Computational notebook: nanobody designs against the GIY-YIG domain of UvrC

The binder covers a face of the target that is part greasy and part strongly positive: two helices, the loop between them, and a neighboring strand. The target is the GIY-YIG domain of UvrABC system protein C from Jannaschia sp., a protein of bacterial nucleotide excision repair. The binder is a nanobody, a single antibody domain that reaches its target mainly through three loops, CDR1 to CDR3. Every structure and every outcome here is computed, not measured.

Target sequence: MSPGVYRMLDSQSRVLYVGKARALKRRVASYAKPSGHSPRIARMIRDTASMMFLTTRTETEALLLEQNLIKQLKPKFNV

Starting nanobody, the first parent sequence: QVQLQESGGGLVAAGGSLRLSCAASGNSKSPYYMGWYRQAPGKERELVASILGFGITKYADSVKGRFTISRDNAKNTVYLAMASLKPEDTAVYYCAAEYSDDDYDDPDHFSSTKYWGQGTQVTVSS

Co-folded model of the target and the binder:
């Protein structure tokens, strides 16, 4: 399991959300659980058409990359 | 009205395989969640596997490595390939689909409606 950053994209390839995870596969699978999502997260999941992943060497690198992408892209589902 | 029609259940020997199908109809939108649940006699209905419209899946621990969920979004159909079946997999299997209700301006708003099929029996003999 590698640390990294993921992006959730809509059907027009606009970035809806940038996230980081220590274990990308486990974090991504949690989106498929049928309940337990806030309304905001559920709406994000509904609007997602694809995901992109970037593995990093360290969790610190993932954090910095996530912060830079959020600042650059201002995705509508990041707070 | 949304309708879900399961098929593919039956009697199979332990170690065998079955493939369940469920077609959703009655809504012009595709469901954003589809999944399979099961209920054995005297037990609560439990999630077996779920799949998002963009292909991300989740499985119950008891079926990981043996069952595979997939969907055909063009047909609004979900499948469950079941391999290495065990007697404890015996249950009525139910298809479920969730459709989002209408959108609103508030990004913190979300509501959805969940629909269920009638169920298909899977019986695994020892």
């Amino acid at each position: 399991m590698s640390p990294g950053v993921y992006r959730m994209l809509d059907s027009q390839s606009r970035v809806l959300y940038v996230g980081k995870a220590r274990a990308l596969k486990r974090r991504v699978a949690s989106y498929a659980k049928p309940s337990g999502h806030s309304p905001r997260i559920a709406r994000m999941i509904r609007d997602t058409a694809s995901m992109m992943f970037l593995t990093t060497r360290t969790e610190t690198e993932a954090l910095l990359l996530e912060q830079n992408l959020i600042k650059q892209l201002k995705p509508k589902f990041n707070v | 009205q949304v309708q879900l029609q399961e098929s593919g259940g039956g009697l199979v020997a332990a170690g065998g395989s079955l493939r369940l199908s469920c077609a959703a109809s009655g809504n012009s939108k595709s469901p954003y969640y589809m999944g399979w649940y099961r209920q054995a006699p005297g037990k609560e209905r439990e999630l077996v596997a779920s799949i998002l419209g963009f292909g991300i899946t989740k499985y119950a621990d008891s079926v990981k490595g043996r069952f595979t969920i997939s969907r055909d979004n063009a047909k609004n159909t979900v499948y469950l390939a079941m391999a290495s079946l065990k007697p404890e997999d015996t249950a009525v299997y139910y298809c479920a689909a969730e459709y989002s209700d209408d959108d609103y301006d508030d990004p913190d708003h979300f509501s959805s409606t969940k629909y269920w099929g009638q169920g298909t029996q899977v019986t695994v003999s020892s």

Numbering runs sequentially along each chain, not by an antibody scheme. On the target, Val28 to Ala32 lie in the first helix, Lys33 to His37 in the loop, Pro39 to Arg46 in the second helix, and Ala49 to Met51 in the strand. In the starting model, binder CDR2 covers the nonpolar part around Ala32, Ile45 and Met51, while CDR3 lies along Arg40, Arg43 and Arg46 and brings acidic residues to them. Each design below is compared with the parent sequence of its moment.

Design 1. The mutation is p.Leu52Tyr, in CDR2. It is a far poorer predicted binder, and the parent sequence stays. Binder Leu52 rests against target Tyr31, Ala32 and Ile45, a nonpolar spot. With Tyr52 the model no longer places the complex reliably, so no new contacts can be read. One likely reason is size: the larger ring may not fit where leucine does.

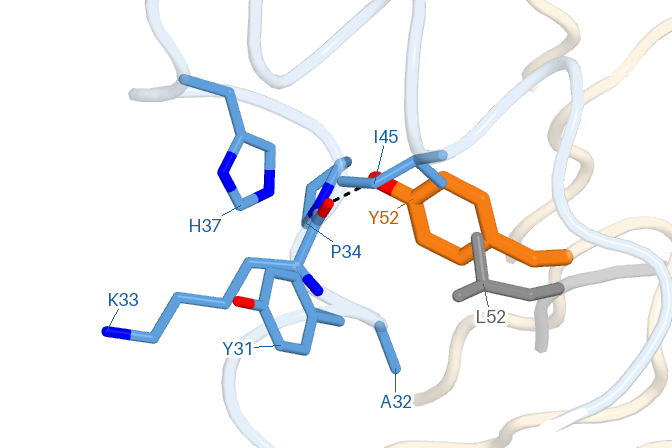
Binder p.Leu52Tyr beside target Tyr31, Ala32 and Ile45, with the old side chain gray, the new one orange and the target's residues blue. These views use one predicted model apiece and draw its polar contacts as dashes; the text counts only contacts that most of the models share.

Design 2. Four mutations come together: p.Tyr32Gly in CDR1, p.Leu52Lys in CDR2, and p.Asp106Phe and p.Pro107Ile in CDR3. The calculation strongly disfavors the set, which is dropped. In the parent, binder Tyr32 lies on target Arg46, Leu52 fills its nonpolar spot, Asp106 makes a backbone hydrogen bond to Arg43, and Pro107 only grazes Arg40 and Arg43. The new pose is too uncertain to interpret. Placing a charged lysine among nonpolar neighbors may contribute, but the mutations cannot be separated.

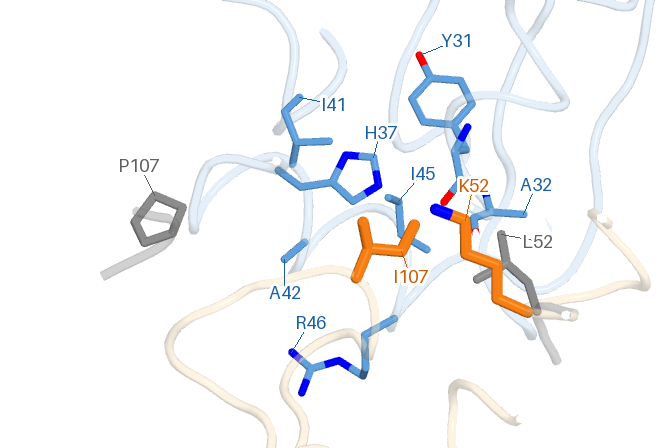
Binder p.Pro107Ile and p.Leu52Lys laid onto the parent pose, near target Tyr31, Ala32 and Ile45.

Design 3. The mutation is p.Lys58Phe, at the end of CDR2. It ranks higher, and becomes the parent sequence. Lys58 and Phe58 touch the same target residues, Ala32 and Lys33, so the kind of contact changes, not its location. Phenylalanine takes a positive charge away from the target's own lysine and offers a nonpolar ring to Ala32, which probably explains the gain.

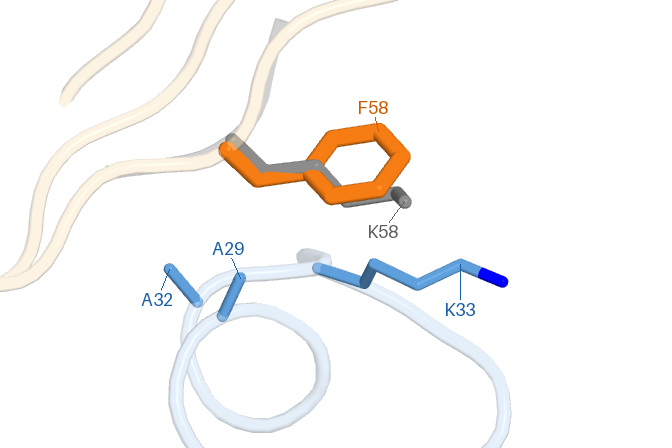
Binder p.Lys58Phe beside target Ala29, Ala32 and Lys33.

Design 4. The mutations are p.Tyr33Leu, p.Phe58Tyr, p.Pro107Phe and p.Phe110Arg. Together they rank lower, so Phe58 and the rest of the parent sequence are kept. Parent Tyr33 hydrogen-bonds through its side chain to the backbone of target Tyr31 and Lys33; Leu33 cannot, and keeps only Pro34. Tyr58 holds its predecessor's contacts, and Phe107 merely grazes Arg43. Parent Phe110 covers Pro39, Ala42, Arg43 and Arg46, whereas Arg110 has only slight contact with the two arginines, perhaps because like charges repel. Backbone hydrogen bonds from binder Tyr104 and Asp106 to Arg43 also vanish. The blame remains shared.

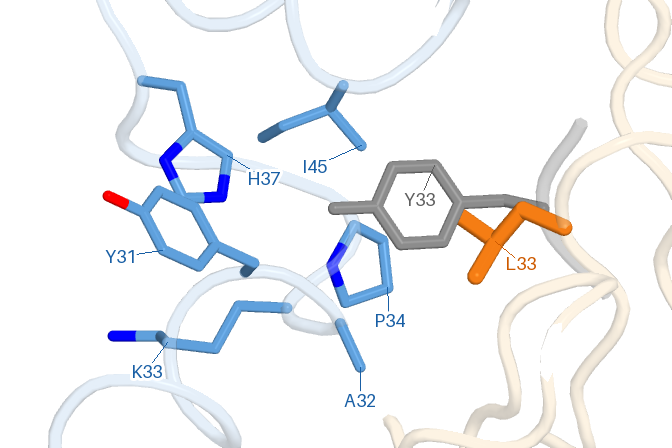
Binder p.Tyr33Leu near target Tyr31, Ala32, Lys33 and Pro34.

Design 5. This one carries p.Tyr33Phe, p.Leu52Met, p.Phe58Leu and p.Phe110Thr. It is a far poorer predicted binder and is not carried forward. Phe33 lacks the hydroxyl of tyrosine, and the hydrogen bonds to the target's backbone go, leaving contact with Pro34. Met52 reaches only Ala32, and Thr110 keeps Pro39 and Arg43 but loses Ala42 and Arg46. Leu58 still meets Ala32 and Lys33. Lost nonpolar cover is a reasonable explanation for the group, not for any one member.

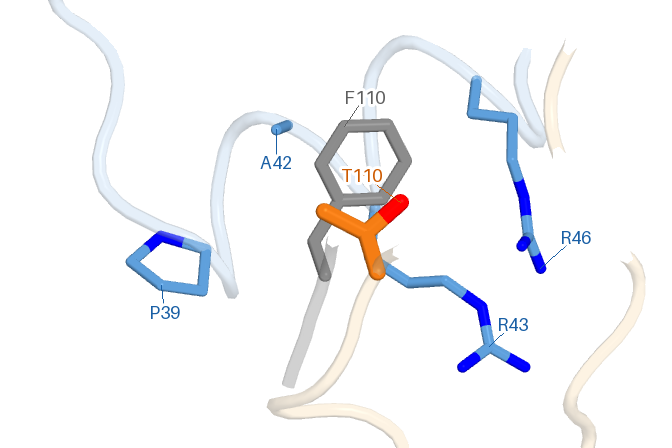
Binder p.Phe110Thr near target Pro39, Ala42, Arg43 and Arg46.

Design 6. The mutations are p.Tyr32Arg and p.Tyr33Phe in CDR1, with p.Asp102Tyr and p.Tyr104Phe in CDR3. The calculation disfavors them by a wide margin, and the parent sequence stands. Tyr32 leaves target Arg46, and Arg32 only skims Ala42 and Ile45; repulsion between the two arginines may play a part. Phe33 again lacks the hydrogen bonds of Tyr33. Tyr102 lies against Arg43 and Arg46, but the backbone hydrogen bond that Asp102 makes to Arg46 is gone, as are those from binder residues 104, 106 and 109 to Arg43. The individual effects are not resolved.

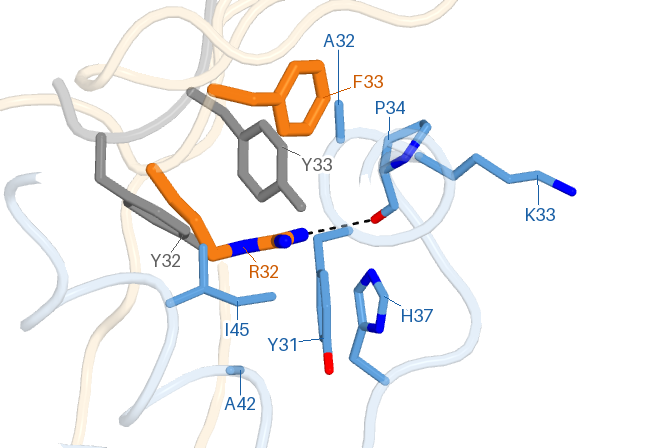
Binder p.Tyr33Phe and p.Tyr32Arg near target Tyr31, Lys33, Pro34, Ala42 and Ile45.

Design 7. The mutation is p.Ser100Ala, in CDR3. It ranks level with the parent sequence, which is retained. Ser100 touches target Arg46, and so does Ala100. The parent model at this stage shows no hydrogen bond from the serine, so losing its hydroxyl probably costs little.

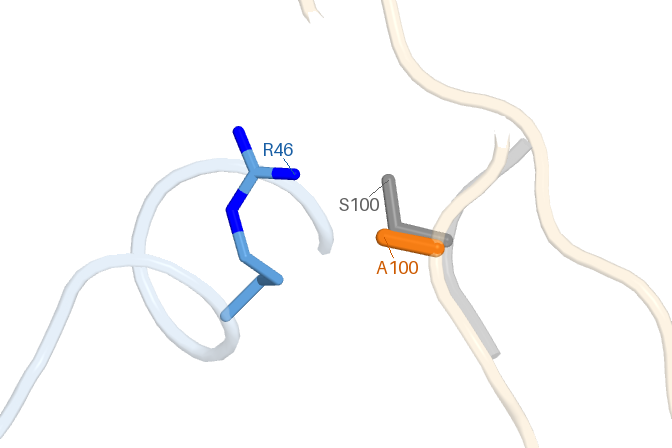
Binder p.Ser100Ala beside target Arg46.

Design 8. The mutation is p.Phe58Asp. It is a poorer predicted binder, and Phe58 is kept. Asp58 forms a salt bridge with target Lys33, a sensible pairing of opposite charges, but gives up the contact with Ala32. The inference is that one charge pair at this spot does not repay the loss of the nonpolar ring.

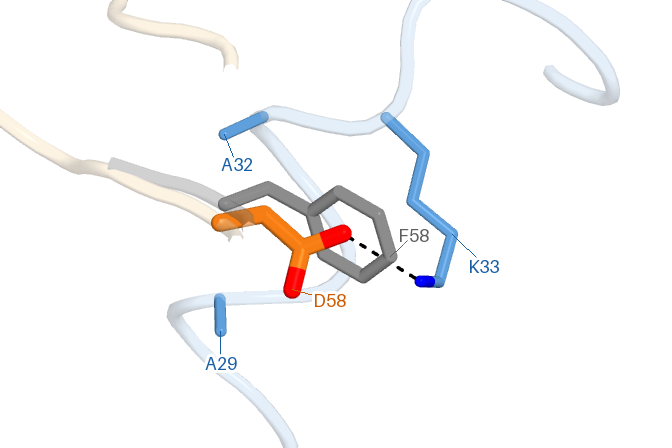
Binder p.Phe58Asp beside target Ala29, Ala32 and Lys33.

Design 9. The mutation is p.Asp106Gln, in CDR3. The calculation sees no real difference, and the parent sequence stays. Both residues make a hydrogen bond to target Arg43 through the binder's backbone. Since the side chain does not make that bond, exchanging it plausibly matters little, even with a negative charge removed near an arginine.

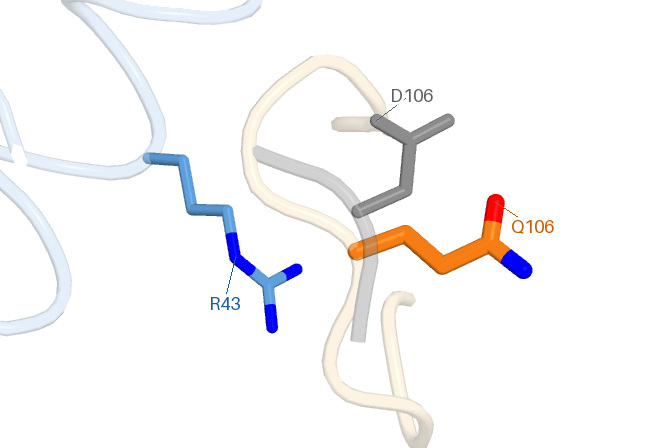
Binder p.Asp106Gln beside target Arg43.

Design 10. The set is p.Phe54Ala in CDR2 with p.Glu98Ile, p.Pro107Asp and p.His109Tyr in CDR3. It ranks lower and is set aside. Phe54 covers target Thr48, Ala49 and Met51; the small Ala54 loses Met51. Asp107 gains salt bridges with Arg40 and Arg43, and binder Asp105 gains another with Arg43. Against that, the backbone hydrogen bonds to Arg43 from positions 104 and 109 disappear. Ile98 has only the faint contact with Pro34 that Glu98 had. Less nonpolar cover at position 54 may outweigh the new charge pairs, though the set cannot prove it.

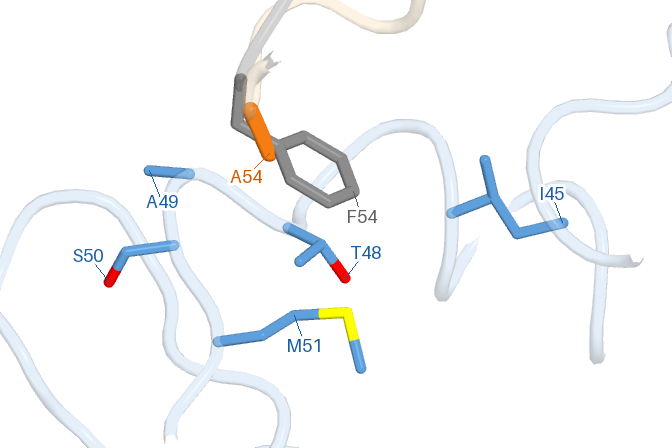
Binder p.Phe54Ala near target Ile45, Thr48, Ala49 and Met51.

Design 11. The mutations are p.Ser50Ile, p.Tyr104Glu, p.Asp106Gln and p.Lys114Ser. This is a far poorer predicted binder, and the parent sequence is unchanged. Ser50 hydrogen-bonds through its side chain to the backbone of target Ala32, and isoleucine has no polar group to do so. Tyr104 and Asp106 each offer a backbone hydrogen bond to Arg43, while Lys114 has no lasting contact with the target. The new pose is unreliable. Because p.Asp106Gln alone makes no difference, suspicion shifts to the other mutations, without settling on one.

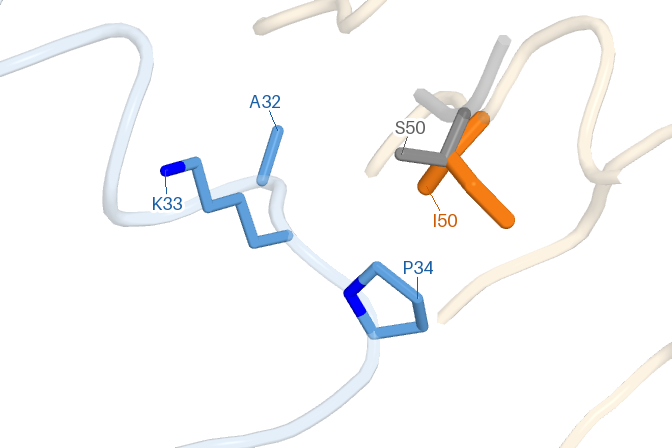
Binder p.Ser50Ile near target Ala32, Lys33 and Pro34.

Design 12. The mutation is p.Phe58Gln. It is disfavored by the calculation, and Phe58 stays. Gln58 still lies against target Lys33 but loses Ala32, while binder Phe54 picks up Ile45. The polar side chain probably suits the nonpolar surface of Ala32 less well than an aromatic ring does.

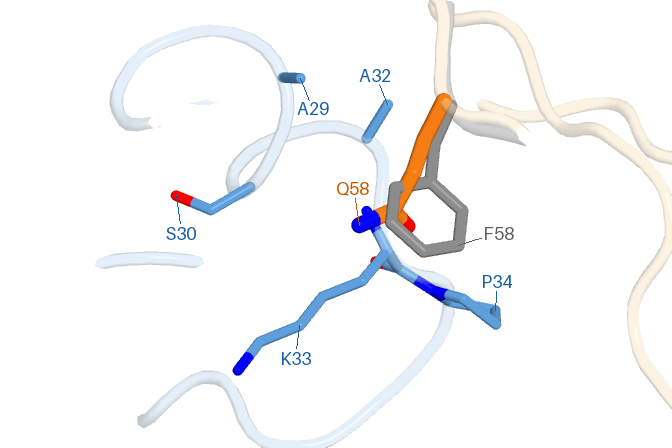
Binder p.Phe58Gln near target Ala29, Ala32, Lys33 and Pro34.

Design 13. The mutations are p.Tyr33Arg, p.Phe54Ala, p.Glu98Leu and p.Asp105Tyr. The set ranks far lower, and none of it is carried forward. Arg33 still hydrogen-bonds to the target's backbone, at Ala32 and Lys33, and touches Pro34, but it brings a positive charge close to Lys33, which may count against it. Ala54 retains only Ala49. Leu98 finds no steady partner, and Tyr105 rests on Arg43. Elsewhere, binder Leu52 loses Tyr31, Ser100 loses Arg46, and the backbone hydrogen bond from His109 to Arg43 is lost. The damage is spread too widely to assign.

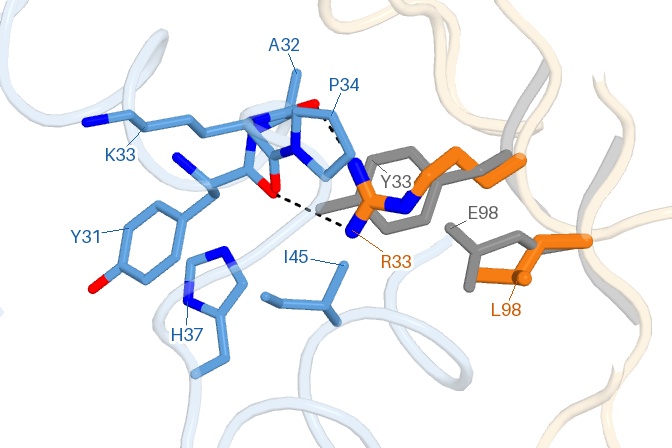
Binder p.Tyr33Arg and p.Glu98Leu near target Tyr31, Ala32, Lys33 and Pro34.

Design 14. Here p.Phe58Tyr joins p.Tyr104Asp, p.Pro107Asp and p.Phe110Tyr. Together they make a poorer predicted binder, and the parent sequence holds. Tyr58 and Tyr110 keep all the target contacts of the phenylalanines they replace, and Asp107 gains salt bridges with Arg40 and Arg43. On the other side, Asp104 loses the backbone hydrogen bond to Arg43, and binder Tyr32 comes away from Arg46. These mixed gains and losses do not clearly explain the ranking.

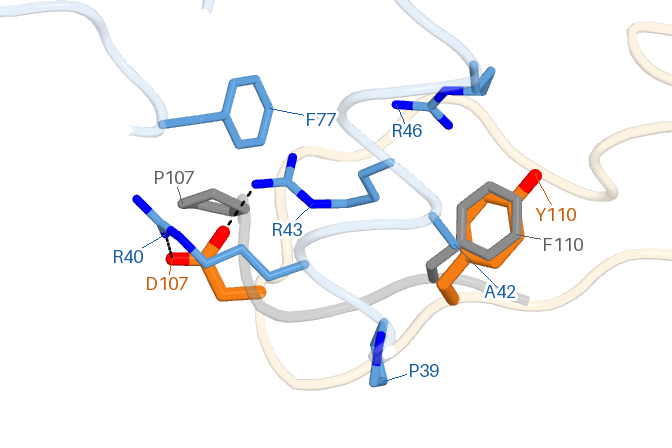
Binder p.Phe110Tyr and p.Pro107Asp near target Pro39, Arg40, Arg43 and Arg46.

Design 15. The mutations are p.Ser30Thr in CDR1 and p.Glu98Leu, p.Pro107Ile and p.His109Lys in CDR3. The set is favored by the calculation, and all of it enters the parent sequence. Leu98 now rests firmly on target Pro34, which Glu98 only grazed. Ile107 settles on Lys76 and Phe77, and binder Tyr33 adds Ile45. Lys109 keeps the backbone hydrogen bond to Arg43, Thr30 touches nothing steadily, and binder Ile56 loses Met51. Added nonpolar contact at positions 98 and 107 is the likeliest reason, but neither mutation is tested alone.

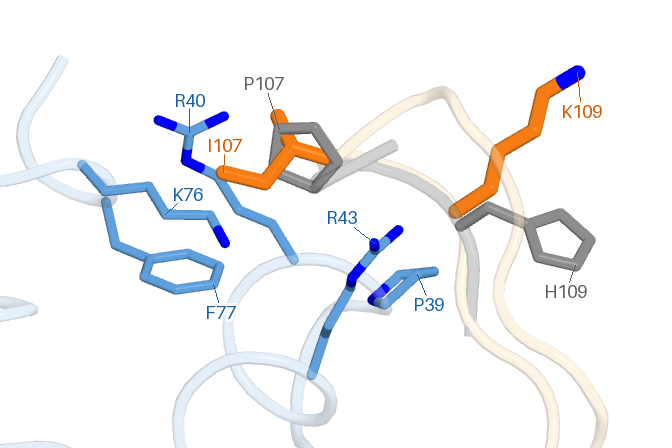
Binder p.Pro107Ile and p.His109Lys near target Arg40, Arg43, Lys76 and Phe77.

Design 16. The mutations are p.Tyr32Glu, p.Tyr33Arg, p.Ile56Tyr and p.Ile107Glu. This is a far poorer predicted binder, and the parent sequence remains. In the parent, Tyr32 lies on target Arg46, Tyr33 hydrogen-bonds to the target's backbone, Ile56 meets Val28, and Ile107 covers Lys76 and Phe77. The mutant pose is not dependable. Glu32 might seem a good partner for Arg46, yet it does not rescue the set; exchanging nonpolar and aromatic surface for charge is a plausible shared cause.

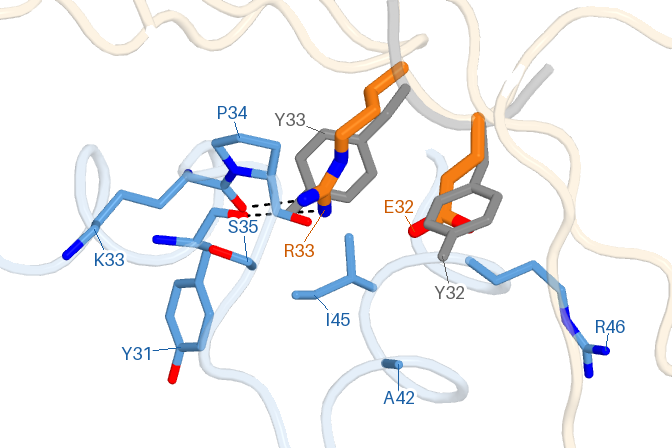
Binder p.Tyr33Arg and p.Tyr32Glu near target Tyr31, Lys33, Pro34 and Arg46.

Design 17. The set is p.Tyr33Asp, p.Ser50Trp, p.Thr57Val and p.Ser100Tyr. It ranks far below the parent sequence, which is kept. Asp33 loses every steady contact of Tyr33. Trp50 gives up the hydrogen bond to the backbone of target Ala32 and leans on Pro34 instead. Tyr100 still touches Arg46 but without the hydrogen bond that Ser100 makes in this parent, and Val57 only skims Ala32. Binder Leu52, Leu98 and Lys109 also lose contacts. Losing the ring of Tyr33 probably matters, though the other mutations may share the effect.

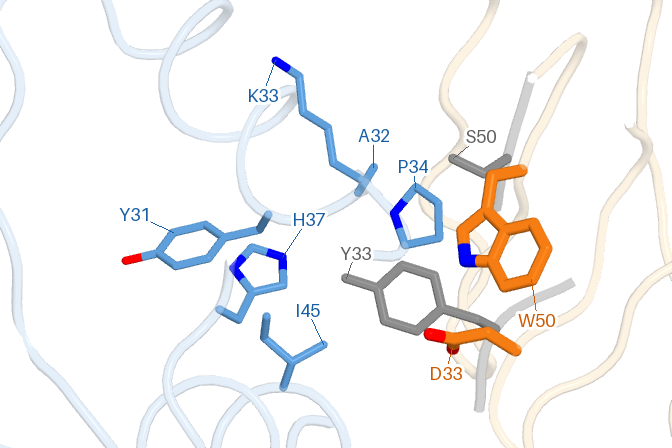
Binder p.Tyr33Asp and p.Ser50Trp near target Tyr31, Ala32, Lys33 and Pro34.

Design 18. The mutations are p.Tyr32Glu, p.Phe54His, p.Asp103Val and p.Asp108Glu. The calculation strongly disfavors them, and the parent sequence is not altered. Asp103 pairs with target Arg46 in a salt bridge, which an uncharged valine cannot do. Asp108 pairs with Arg40, and glutamate at least keeps that charge. Phe54 covers Thr48, Ala49 and Met51, where histidine is smaller and more polar. The new pose cannot be trusted, so the loss is not traceable to one mutation.

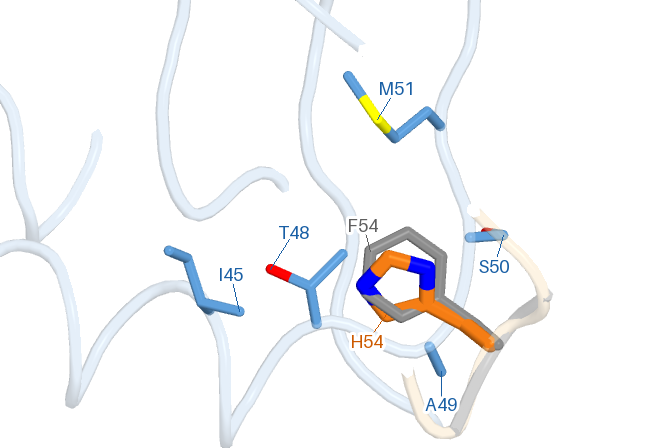
Binder p.Phe54His laid onto the parent pose, near target Ile45, Thr48, Ala49 and Met51.

The best design overall is Design 15, which also carries p.Lys58Phe from Design 3. It ranks far higher than the starting nanobody, and its modelled interface is confident, though whether it binds in reality is unknown.

Sequence of the best design: QVQLQESGGGLVAAGGSLRLSCAASGNSKTPYYMGWYRQAPGKERELVASILGFGITFYADSVKGRFTISRDNAKNTVYLAMASLKPEDTAVYYCAALYSDDDYDDIDKFSSTKYWGQGTQVTVSS

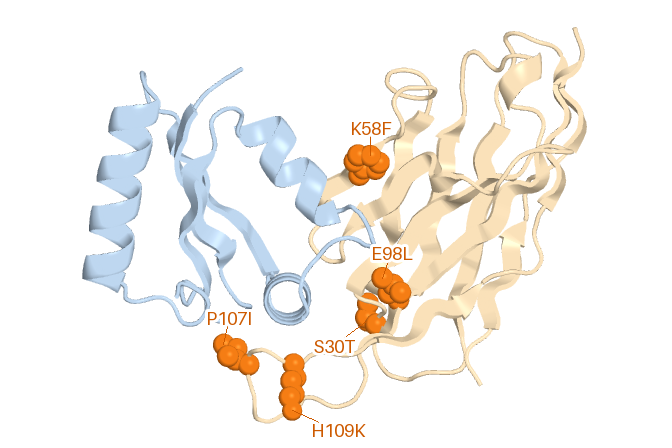
The whole complex, with the target pale blue, the binder pale orange, and the side chains that differ from the start shown as orange spheres.

What this target wants, as far as the predictions go, is a nonpolar CDR2 beside an acidic CDR3. The clearest evidence is at two binder positions. Position 58 favors phenylalanine over lysine, aspartate and glutamine, each compared singly, against target Ala32 and Lys33. Position 52 favors leucine over tyrosine against Tyr31, Ala32 and Ile45.

Other preferences rest on mutations made in groups and are less certain. The predictions favor keeping Tyr33, whose side chain both covers the target and hydrogen-bonds to its backbone; Ser50, for its hydrogen bond to Ala32; and aromatic residues at 32, 54 and 110. Leucine at 98 and isoleucine at 107 arrive in a favored set, where they meet Pro34 and the Lys76 and Phe77 pair, but both residues also occur in disfavored sets. Asp103 and Asp108 suit Arg46 and Arg40, so keeping them acidic is sensible.

Positions 100 and 106 look more forgiving: alanine and glutamine, respectively, cost nothing when tested alone in the earlier parent. The predictions advise against adding positive charge near Lys33 or the arginines, and against giving up nonpolar cover merely to gain a salt bridge. At position 58 that trade fails on its own; at position 107 it appears only in disfavored groups.